The target is RuvC from Helicobacter acinonychis, an endodeoxyribonuclease that resolves DNA crossover junctions. The site combines a stretch of strand, the face of a neighboring helix and nearby loops. The binder is a nanobody, and both chains are numbered sequentially.

Target sequence: MHILGIDPGSRKCGYAIISYASNKLSLITAGFINITTTHLQEQILDLIEALDCLLDRYEVHEVAIEDIFFGYNPKSVIKLAQFRGALSLKILERVGNFSEYTPLQVKKALTGNGKAAKEQVAFMVKRLLHITSEIKPLDISDAIAVAIMHAQRLKLY

Starting nanobody: QVQLVESGGGLVQTGDSLRLSCAASGRTSAINIMGWFRQAPGKERELVAAISRSGDSTYYADFAKGRFTISRDNAKNMLYLRMSSLKPEDTAVYYCAAAAYNAALSNKEKFSYWGQGTQVTVSS

In silico complex, binder last:
Amino acid sequence: MHILGIDPGSRKCGYAIISYASNKLSLITAGFINITTTHLQEQILDLIEALDCLLDRYEVHEVAIEDIFFGYNPKSVIKLAQFRGALSLKILERVGNFSEYTPLQVKKALTGNGKAAKEQVAFMVKRLLHITSEIKPLDISDAIAVAIMHAQRLKLY
Amino acid sequence: QVQLVESGGGLVQTGDSLRLSCAASGRTSAINIMGWFRQAPGKERELVAAISRSGDSTYYADFAKGRFTISRDNAKNMLYLRMSSLKPEDTAVYYCAAAAYNAALSNKEKFSYWGQGTQVTVSS
């Protein structure tokens, strides 16, 4: 089973594809998408182009997305919801499913501490997947963590 | 979608220099990385050089180090490969490539967009 994890952070979207079978995790690929445009319409199109390219190259059965918690500014919340709506639609069209996890859920699942630093999450990701190289930027390790969170949920069911 | 068109190939002599160009069009804002590949007859396509959008990160294959220089002009949507001290072993079809994502934890660059290629022939 191949799980795509997505961390749709501010200007840099982390992605990771892991294999989960017989209680074993392995990394297939991980990376990031730079979103350098500033207008929502262009940002959506650039993200969707990258997702299509990724899904054309890799087989994906399940998708896990790090949920964004509500913003303090209604205008910024509306923009984020529009961005997430487009992301979700593309995933549903290409894969047919997704699950959402809060940053707190992901951090707690990986480290036992919902307020863990990104470096602690990265350490646990490297240990669980036997990654010896440095993970930079840390948005990549966050995306891997989302995928691992989903794999652990599937194990319980 | 992104379209890539190479130019500047041709027949040259050993020791000559040559500059390849690649024009990108379409949704060029989606491009994260660009690169040059080459494929000699009967061989696998191999990475020559790659460059990030900002130009701050470059990669060169061992055979290209010290002889080839990759550069890009984002205002013109152009990618360049300056090749110097050319050898018969450099004879190949050269391809421009682009990717909409950065595969940081992979042994291979994963490029999605490709040009049709331009022939470079280096005679002895």
């Amino acid at each position: 089973m191949h799980i795509l994890g997505i961390d749709p952070g501010s200007r840099k979207c982390g992605y990771a594809i892991i294999s989960y079978a017989s209680n074993k995790l392995s990394l297939i690929t991980a990376g990031f998408i730079n979103i350098t445009t500033t207008h929502l319409q262009e940002q959506i199109l650039d993200l969707i182009e990258a997702l299509d390219c990724l899904l054309d190259r890799y087989e994906v059965h399940e998708v896990a997305i790090e949920d964004i918690f509500f913003g303090y500014n209604p205008k910024s919340v509306i923009k984020l919801a529009q961005f997430r709506g487009a992301l979700s639609l593309k995933i549903l069209e290409r894969v047919g499913n997704f699950s959402e996890y809060t940053p707190l859920q992901v951090k707690k699942a990986l480290t036992g501490n919902g307020k863990a630093a990104k470096e602690q999450v990265a350490f646990m990701v490297k240990r669980l997947l036997h990654i010896t190289s440095e993970i930079k930027p840390l948005d990549i390790s966050d995306a891997i963590a989302v995928a691992i969170m989903h794999a652990q949920r599937l194990k319980l069911y | 979608q992104v379209q890539l068109v190479e130019s500047g190939g041709g027949l040259v002599q050993t020791g000559d220099s040559l500059r390849l160009s690649c024009a990108a069009s379409g949704r060029t804002s989606a491009i994260n990385i660009m690169g040059w590949f080459r494929q000699a007859p009967g061989k696998e396509r191999e990475l020559v050089a790659a460059i990030s959008r900002s130009g701050d990160s470059t990669y060169y294959a061992d055979f290209a180090k010290g002889r080839f220089t990759i550069s890009r002009d984002n205002a013109k949507n152009m990618l360049y490969l300056r090749m110097s001290s050319l050898k018969p072993e450099d004879t190949a079809v050269y391809y421009c490539a682009a990717a909409a994502y950065n595969a940081a934890l992979s042994n291979k660059e994963k490029f999605s967009y490709w040009g049709q290629g331009t022939q470079v022939t280096v005679s002895s």

All structures and outcomes here are predicted, and none rests on a binding measurement. Each design is made from the best design so far, initially the starting nanobody, and its changes carry forward only where stated.

In terms of binding the target, N32Y + A100E + S112T is predicted to make the binder far inferior to the start. Originally, binder Asn32 hydrogen-bonds to the target's Asn34 backbone, while binder Ala100 and Ser112 rest against target Ala50 and Cys53. The variant cannot be placed reliably, so contacts do not identify the cause.

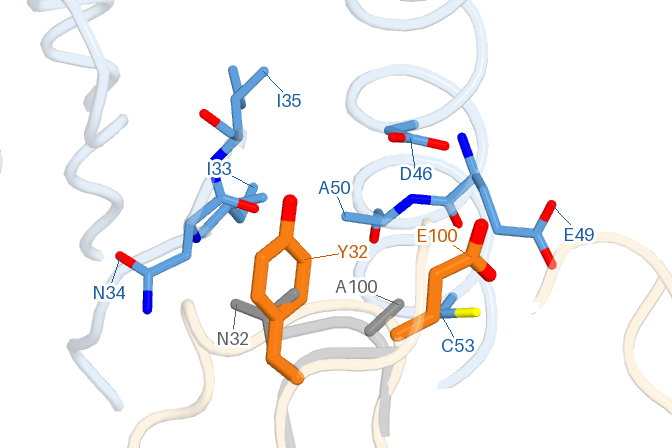
N32Y and A100E overlaid on the earlier pose near target Asn34 and Ala50, with old side chains gray, new ones orange and target residues blue. Each close-up shows one of several predicted models, with close polar atoms joined by dashes; the text goes by what most predictions agree on, which may be fewer bonds.

N32D + N102G + L105A is predicted to be a setback. In the binder, Asp32 still bonds to target Asn34, and Gly102 keeps its backbone bond to target Phe32 but loses the packing. Ala105 gives up leucine's hold on target Leu27, Ala30 and Ile135. Lost hydrophobic contact is a plausible cause.

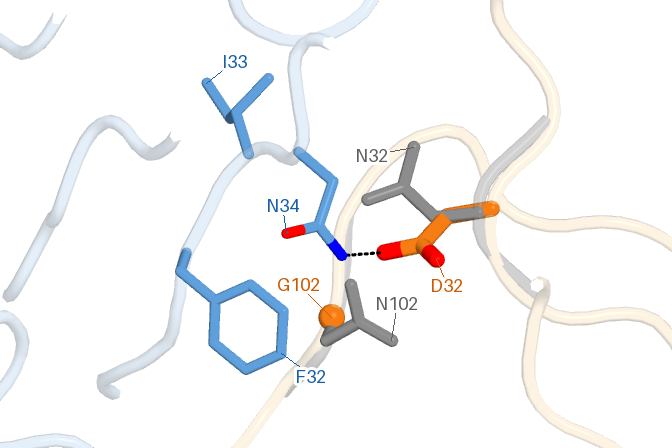
N102G and N32D beside target Phe32, Ile33 and Asn34.

For S29Y + Y101P + A103M, the prediction is greatly reduced binding. Beforehand, binder Ser29 hydrogen-bonds to target Asp46, and binder Tyr101 lies against target Tyr15, Cys53 and Leu54. Proline removes that ring and may distort CDR3, but no dependable pose emerges to show this.

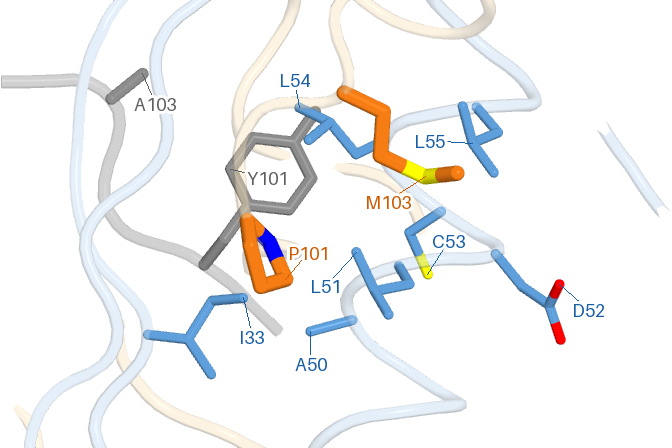
Y101P and A103M overlaid on the earlier pose near target Ile33, Cys53 and Leu54.

Y101F is expected to leave the binder inferior to the start. Phenylalanine covers the same three target residues, but binder Ala104 loses its backbone bond to target Ala30, amid other gains and losses. The tyrosine hydroxyl may help position the loop.

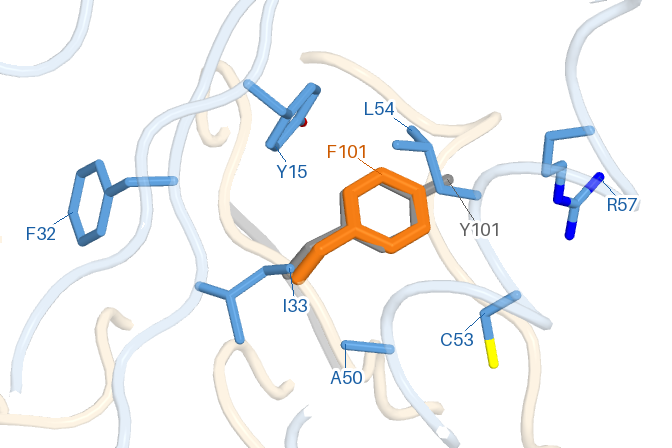
Y101F among target Tyr15, Cys53, Leu54 and Arg57.

A30I + S106G is predicted to be a large improvement, and both changes are kept. Binder Ile30 meets target Asp46 and Glu49, as alanine did. Gly106 only grazes the target, but its neighbor Asn107 now bonds through its backbone to target Ile28 and Thr29 and leans on target Tyr58. Glycine's flexibility may let CDR3 settle along the strand, although this design does not separate the two changes.

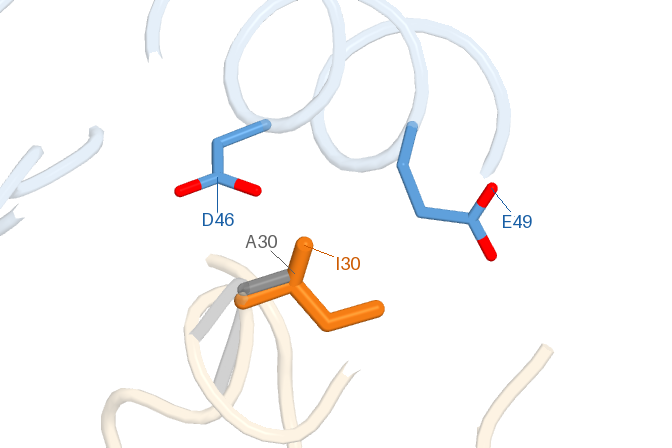
A30I beside target Asp46 and Glu49.

For N32Q, the prediction is enhanced binding, and the change is kept. In the preceding design, binder Asn32 only brushes target Asn34, whereas glutamine lies against it and bonds to its backbone. Binder Arg53 and Asn102 also gain hydrogen bonds to target Thr36 and Phe32, respectively, which suggests better seating along this edge.

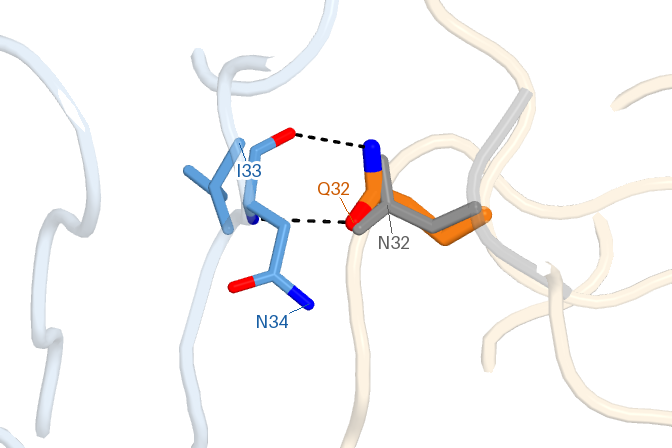
N32Q beside target Ile33 and Asn34.

In modelled binding, A103F + A104L + N107R is far inferior to the best design so far. Binder Phe103 and Leu104 add bulk without new contacts. Arg107 trades asparagine's bonds with target Ile28, Thr29 and Tyr58 for a bond to the target's Leu27 backbone, probably a poor exchange.

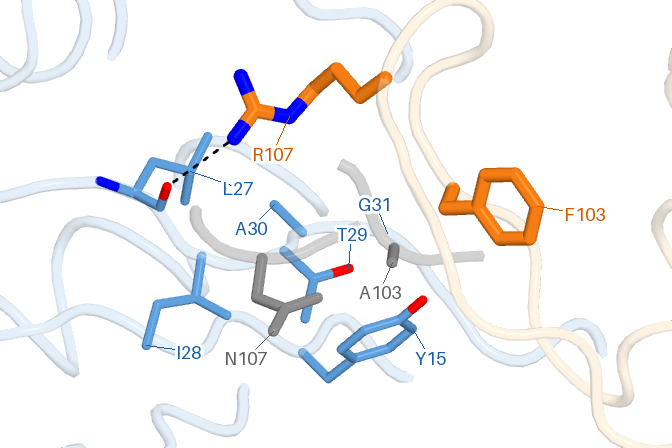
N107R and A103F near target Tyr15 and Leu27 through Gly31, with the old binder overlaid on the new pose.

R53L + A103L + A104G is predicted to be a major setback. It replaces binder Arg53, which bonds to target Thr36, and alters CDR3 where Ala104 pairs with the target's Ala30 backbone. The resulting complex is too uncertain to show which change matters.

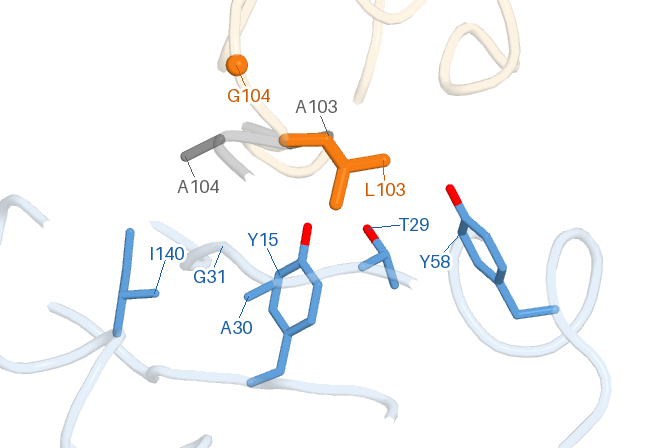
A103L and A104G near target Tyr15, Thr29 and Ala30.

For R27N + A103V + Y113R, computed binding falls sharply. Binder Asn27 loses arginine's salt bridge to target Asp46, and Val103 remains marginal to the interface. Binder Arg113 forms salt bridges to target Glu49 and Asp56, but binder Arg53 lets go of target Thr36. The new charge pairs apparently cannot offset the losses.

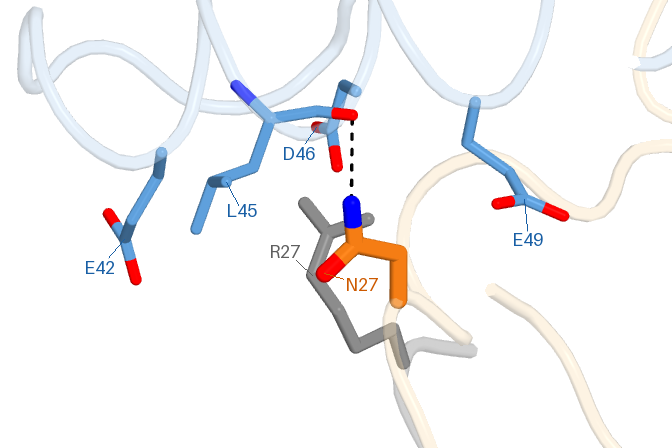
R27N near target Leu45, Asp46 and Glu49.

The reversion G106S is expected to make the binder inferior to the best design so far. Serine has no lasting contact, binder Ala104 loses its bond to target Ala30, and binder Leu105 leaves target Leu27. This isolates a benefit of glycine, probably one of loop shape.

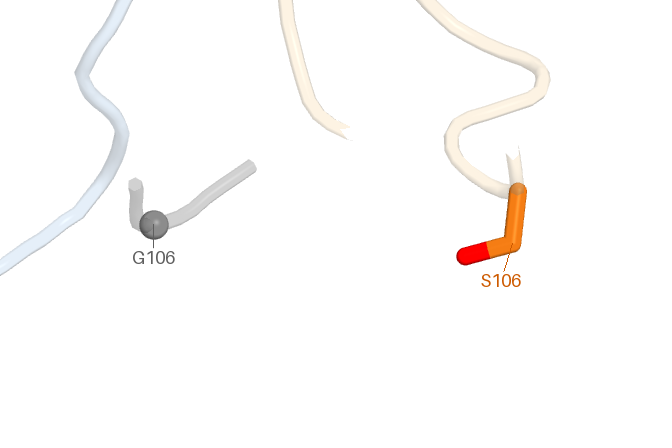
G106S with the old binder overlaid on the new pose and no target residue close enough to draw.

N107W is predicted to be a severe setback. Tryptophan keeps none of asparagine's bonds to target Ile28, Thr29 and Tyr58, and binder Leu105 separates from target Ala30 and Ile135. The large ring seems incompatible with the loop's close approach to the strand.

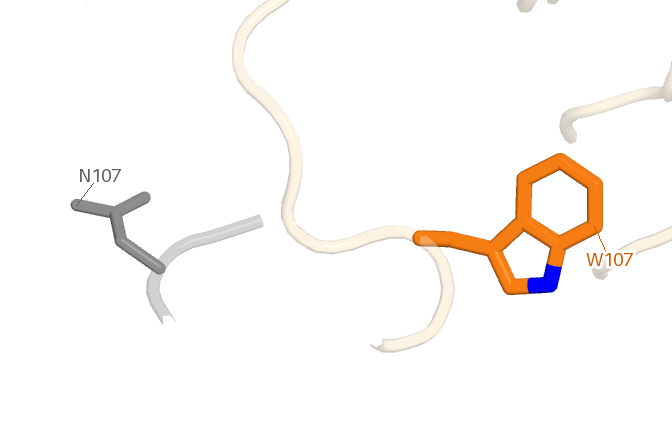
N107W with the old binder overlaid on the new pose and no target residue within drawing range.

For Q32H + Y113N, the prediction is much weaker binding. Before the changes, binder Gln32 engages target Asn34, while binder Tyr113 bonds to target Glu49 and covers target Cys53. Both strand and helix contacts may suffer, but without a reliable pose the cause remains open.

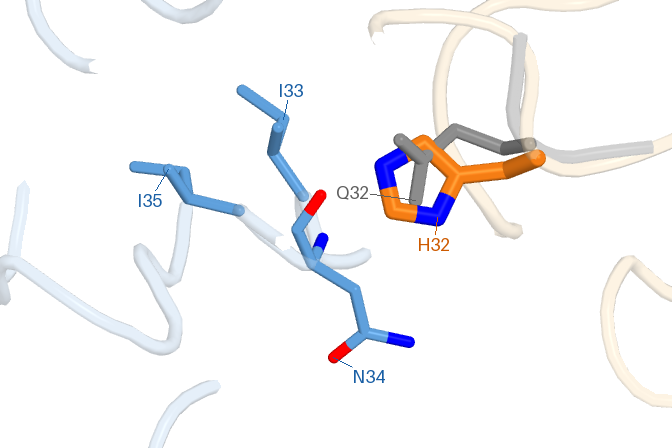
Q32H overlaid on the earlier pose beside target Ile33, Asn34 and Ile35.

In modelled binding, R53W + N102Y + A104G is far inferior to the best design so far. Binder Tyr102 and Gly104 preserve the backbone bonds to target Phe32 and Ala30. However, binder Trp53 loses target Thr36, and binder Asn107 loses target Tyr58. Keeping those backbone bonds appears insufficient, though no single change can be blamed.

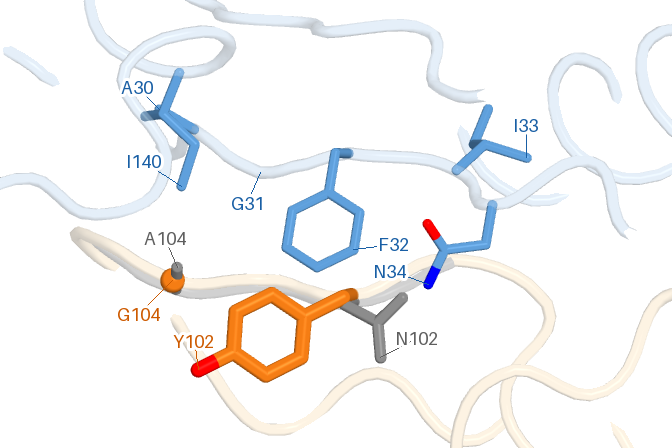
N102Y and A104G along target Ala30 through Asn34.

L105W is predicted to be a large setback. Leucine fits among target Leu27, Ala30 and Ile135. Tryptophan keeps target Leu27 but otherwise shifts to target Ile131 and Ser133, and the backbone bonds from binder positions 105 and 107 to the strand disappear. Too much bulk in this hydrophobic patch probably levers the loop away.

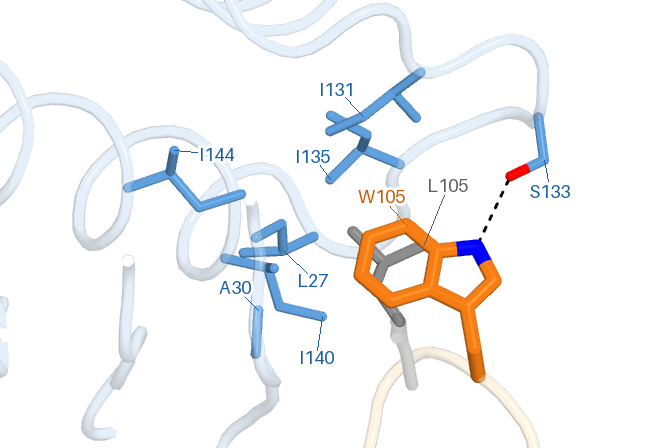
L105W among target Leu27, Ile131, Ser133 and Ile135.

For Q32D, predicted binding is about unchanged, and binder Gln32 stays. Aspartate hydrogen-bonds to target Asn34 without glutamine's packing or bond to the backbone. Side-chain length alone therefore cannot explain glutamine's earlier advantage over asparagine. This tolerance also hints that N102G or L105A drove the earlier loss involving N32D, although the background differs.

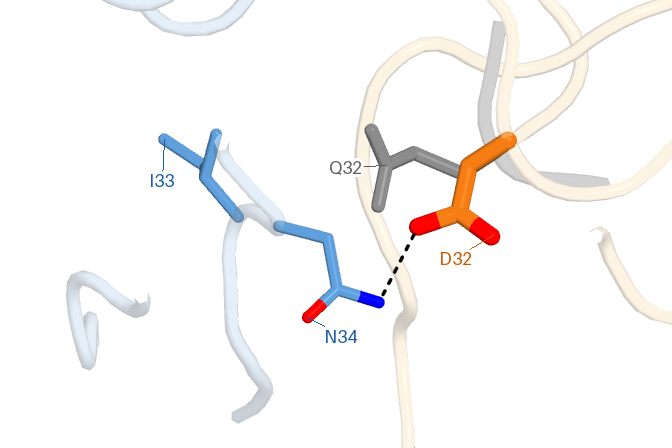
Q32D beside target Ile33 and Asn34.

I30A + A100V + K110A is expected to make the binder superior to the best design so far, and all three changes are kept. Binder Val100 adds target Glu49 to alanine's contacts with target Ala50 and Cys53, plausibly filling space against the helix. Binder Ala30 retains isoleucine's partners and bonds through its backbone to target Asp46, while binder Ala110, like the lysine, only skims target Arg57. Binder Gln32 and Tyr101 gain contact with target Ile33, although binder Arg53 loses target Thr36. The individual contributions are unresolved.

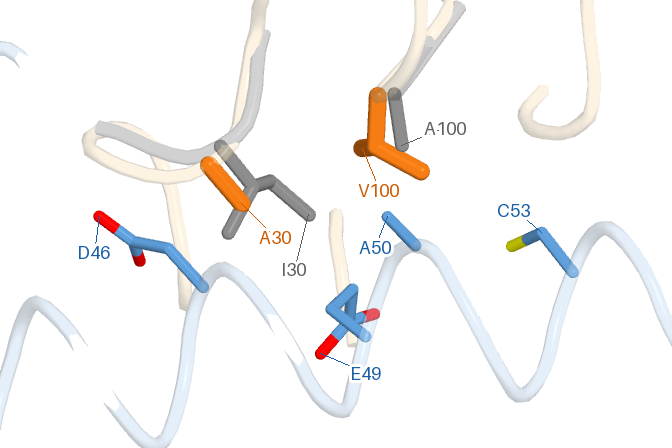
A100V and I30A against target Asp46, Glu49, Ala50 and Cys53.

This design is the best overall. It differs from the start by N32Q + A100V + S106G + K110A and is predicted to bind far better, with a confidently modelled interface.

Final nanobody: QVQLVESGGGLVQTGDSLRLSCAASGRTSAIQIMGWFRQAPGKERELVAAISRSGDSTYYADFAKGRFTISRDNAKNMLYLRMSSLKPEDTAVYYCAAAVYNAALGNKEAFSYWGQGTQVTVSS

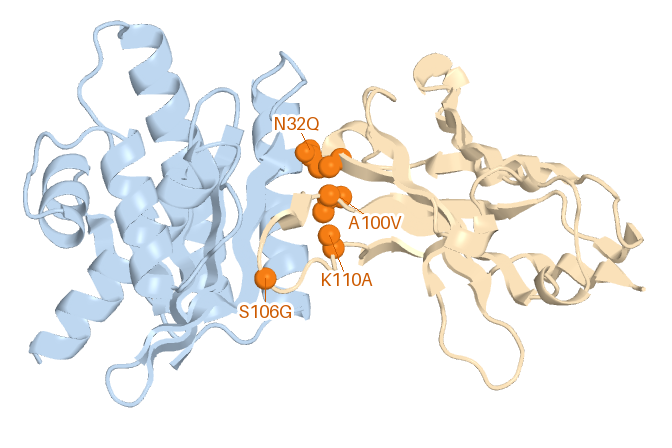
The final complex, with the target pale blue, the binder pale orange and side chains that differ from the start as orange spheres.

The predictions favor a CDR3 that pairs its backbone with the target strand from Ile28 to Phe32, through binder positions 102, 104, 105 and 107. They prefer a medium-sized aliphatic leucine at 105, a flexible glycine at 106 and a compact, polar asparagine at 107. At binder position 32, glutamine and aspartate serve about equally as partners for target Asn34.

Against the helix, the favored binder places a small hydrophobic residue at 100 and tyrosines at 101 and 113, which combine ring packing with hydrogen bonds to target Arg57 and Glu49, respectively. Its positively charged Arg27 and polar Ser29 complement target Asp46. The single changes argue against tryptophan at binder position 105 or 107, serine at 106 and removal of the hydroxyl at 101. Larger residues at binder position 103 appear only in designs with much poorer predicted binding, but always alongside other changes, so that warning is less certain.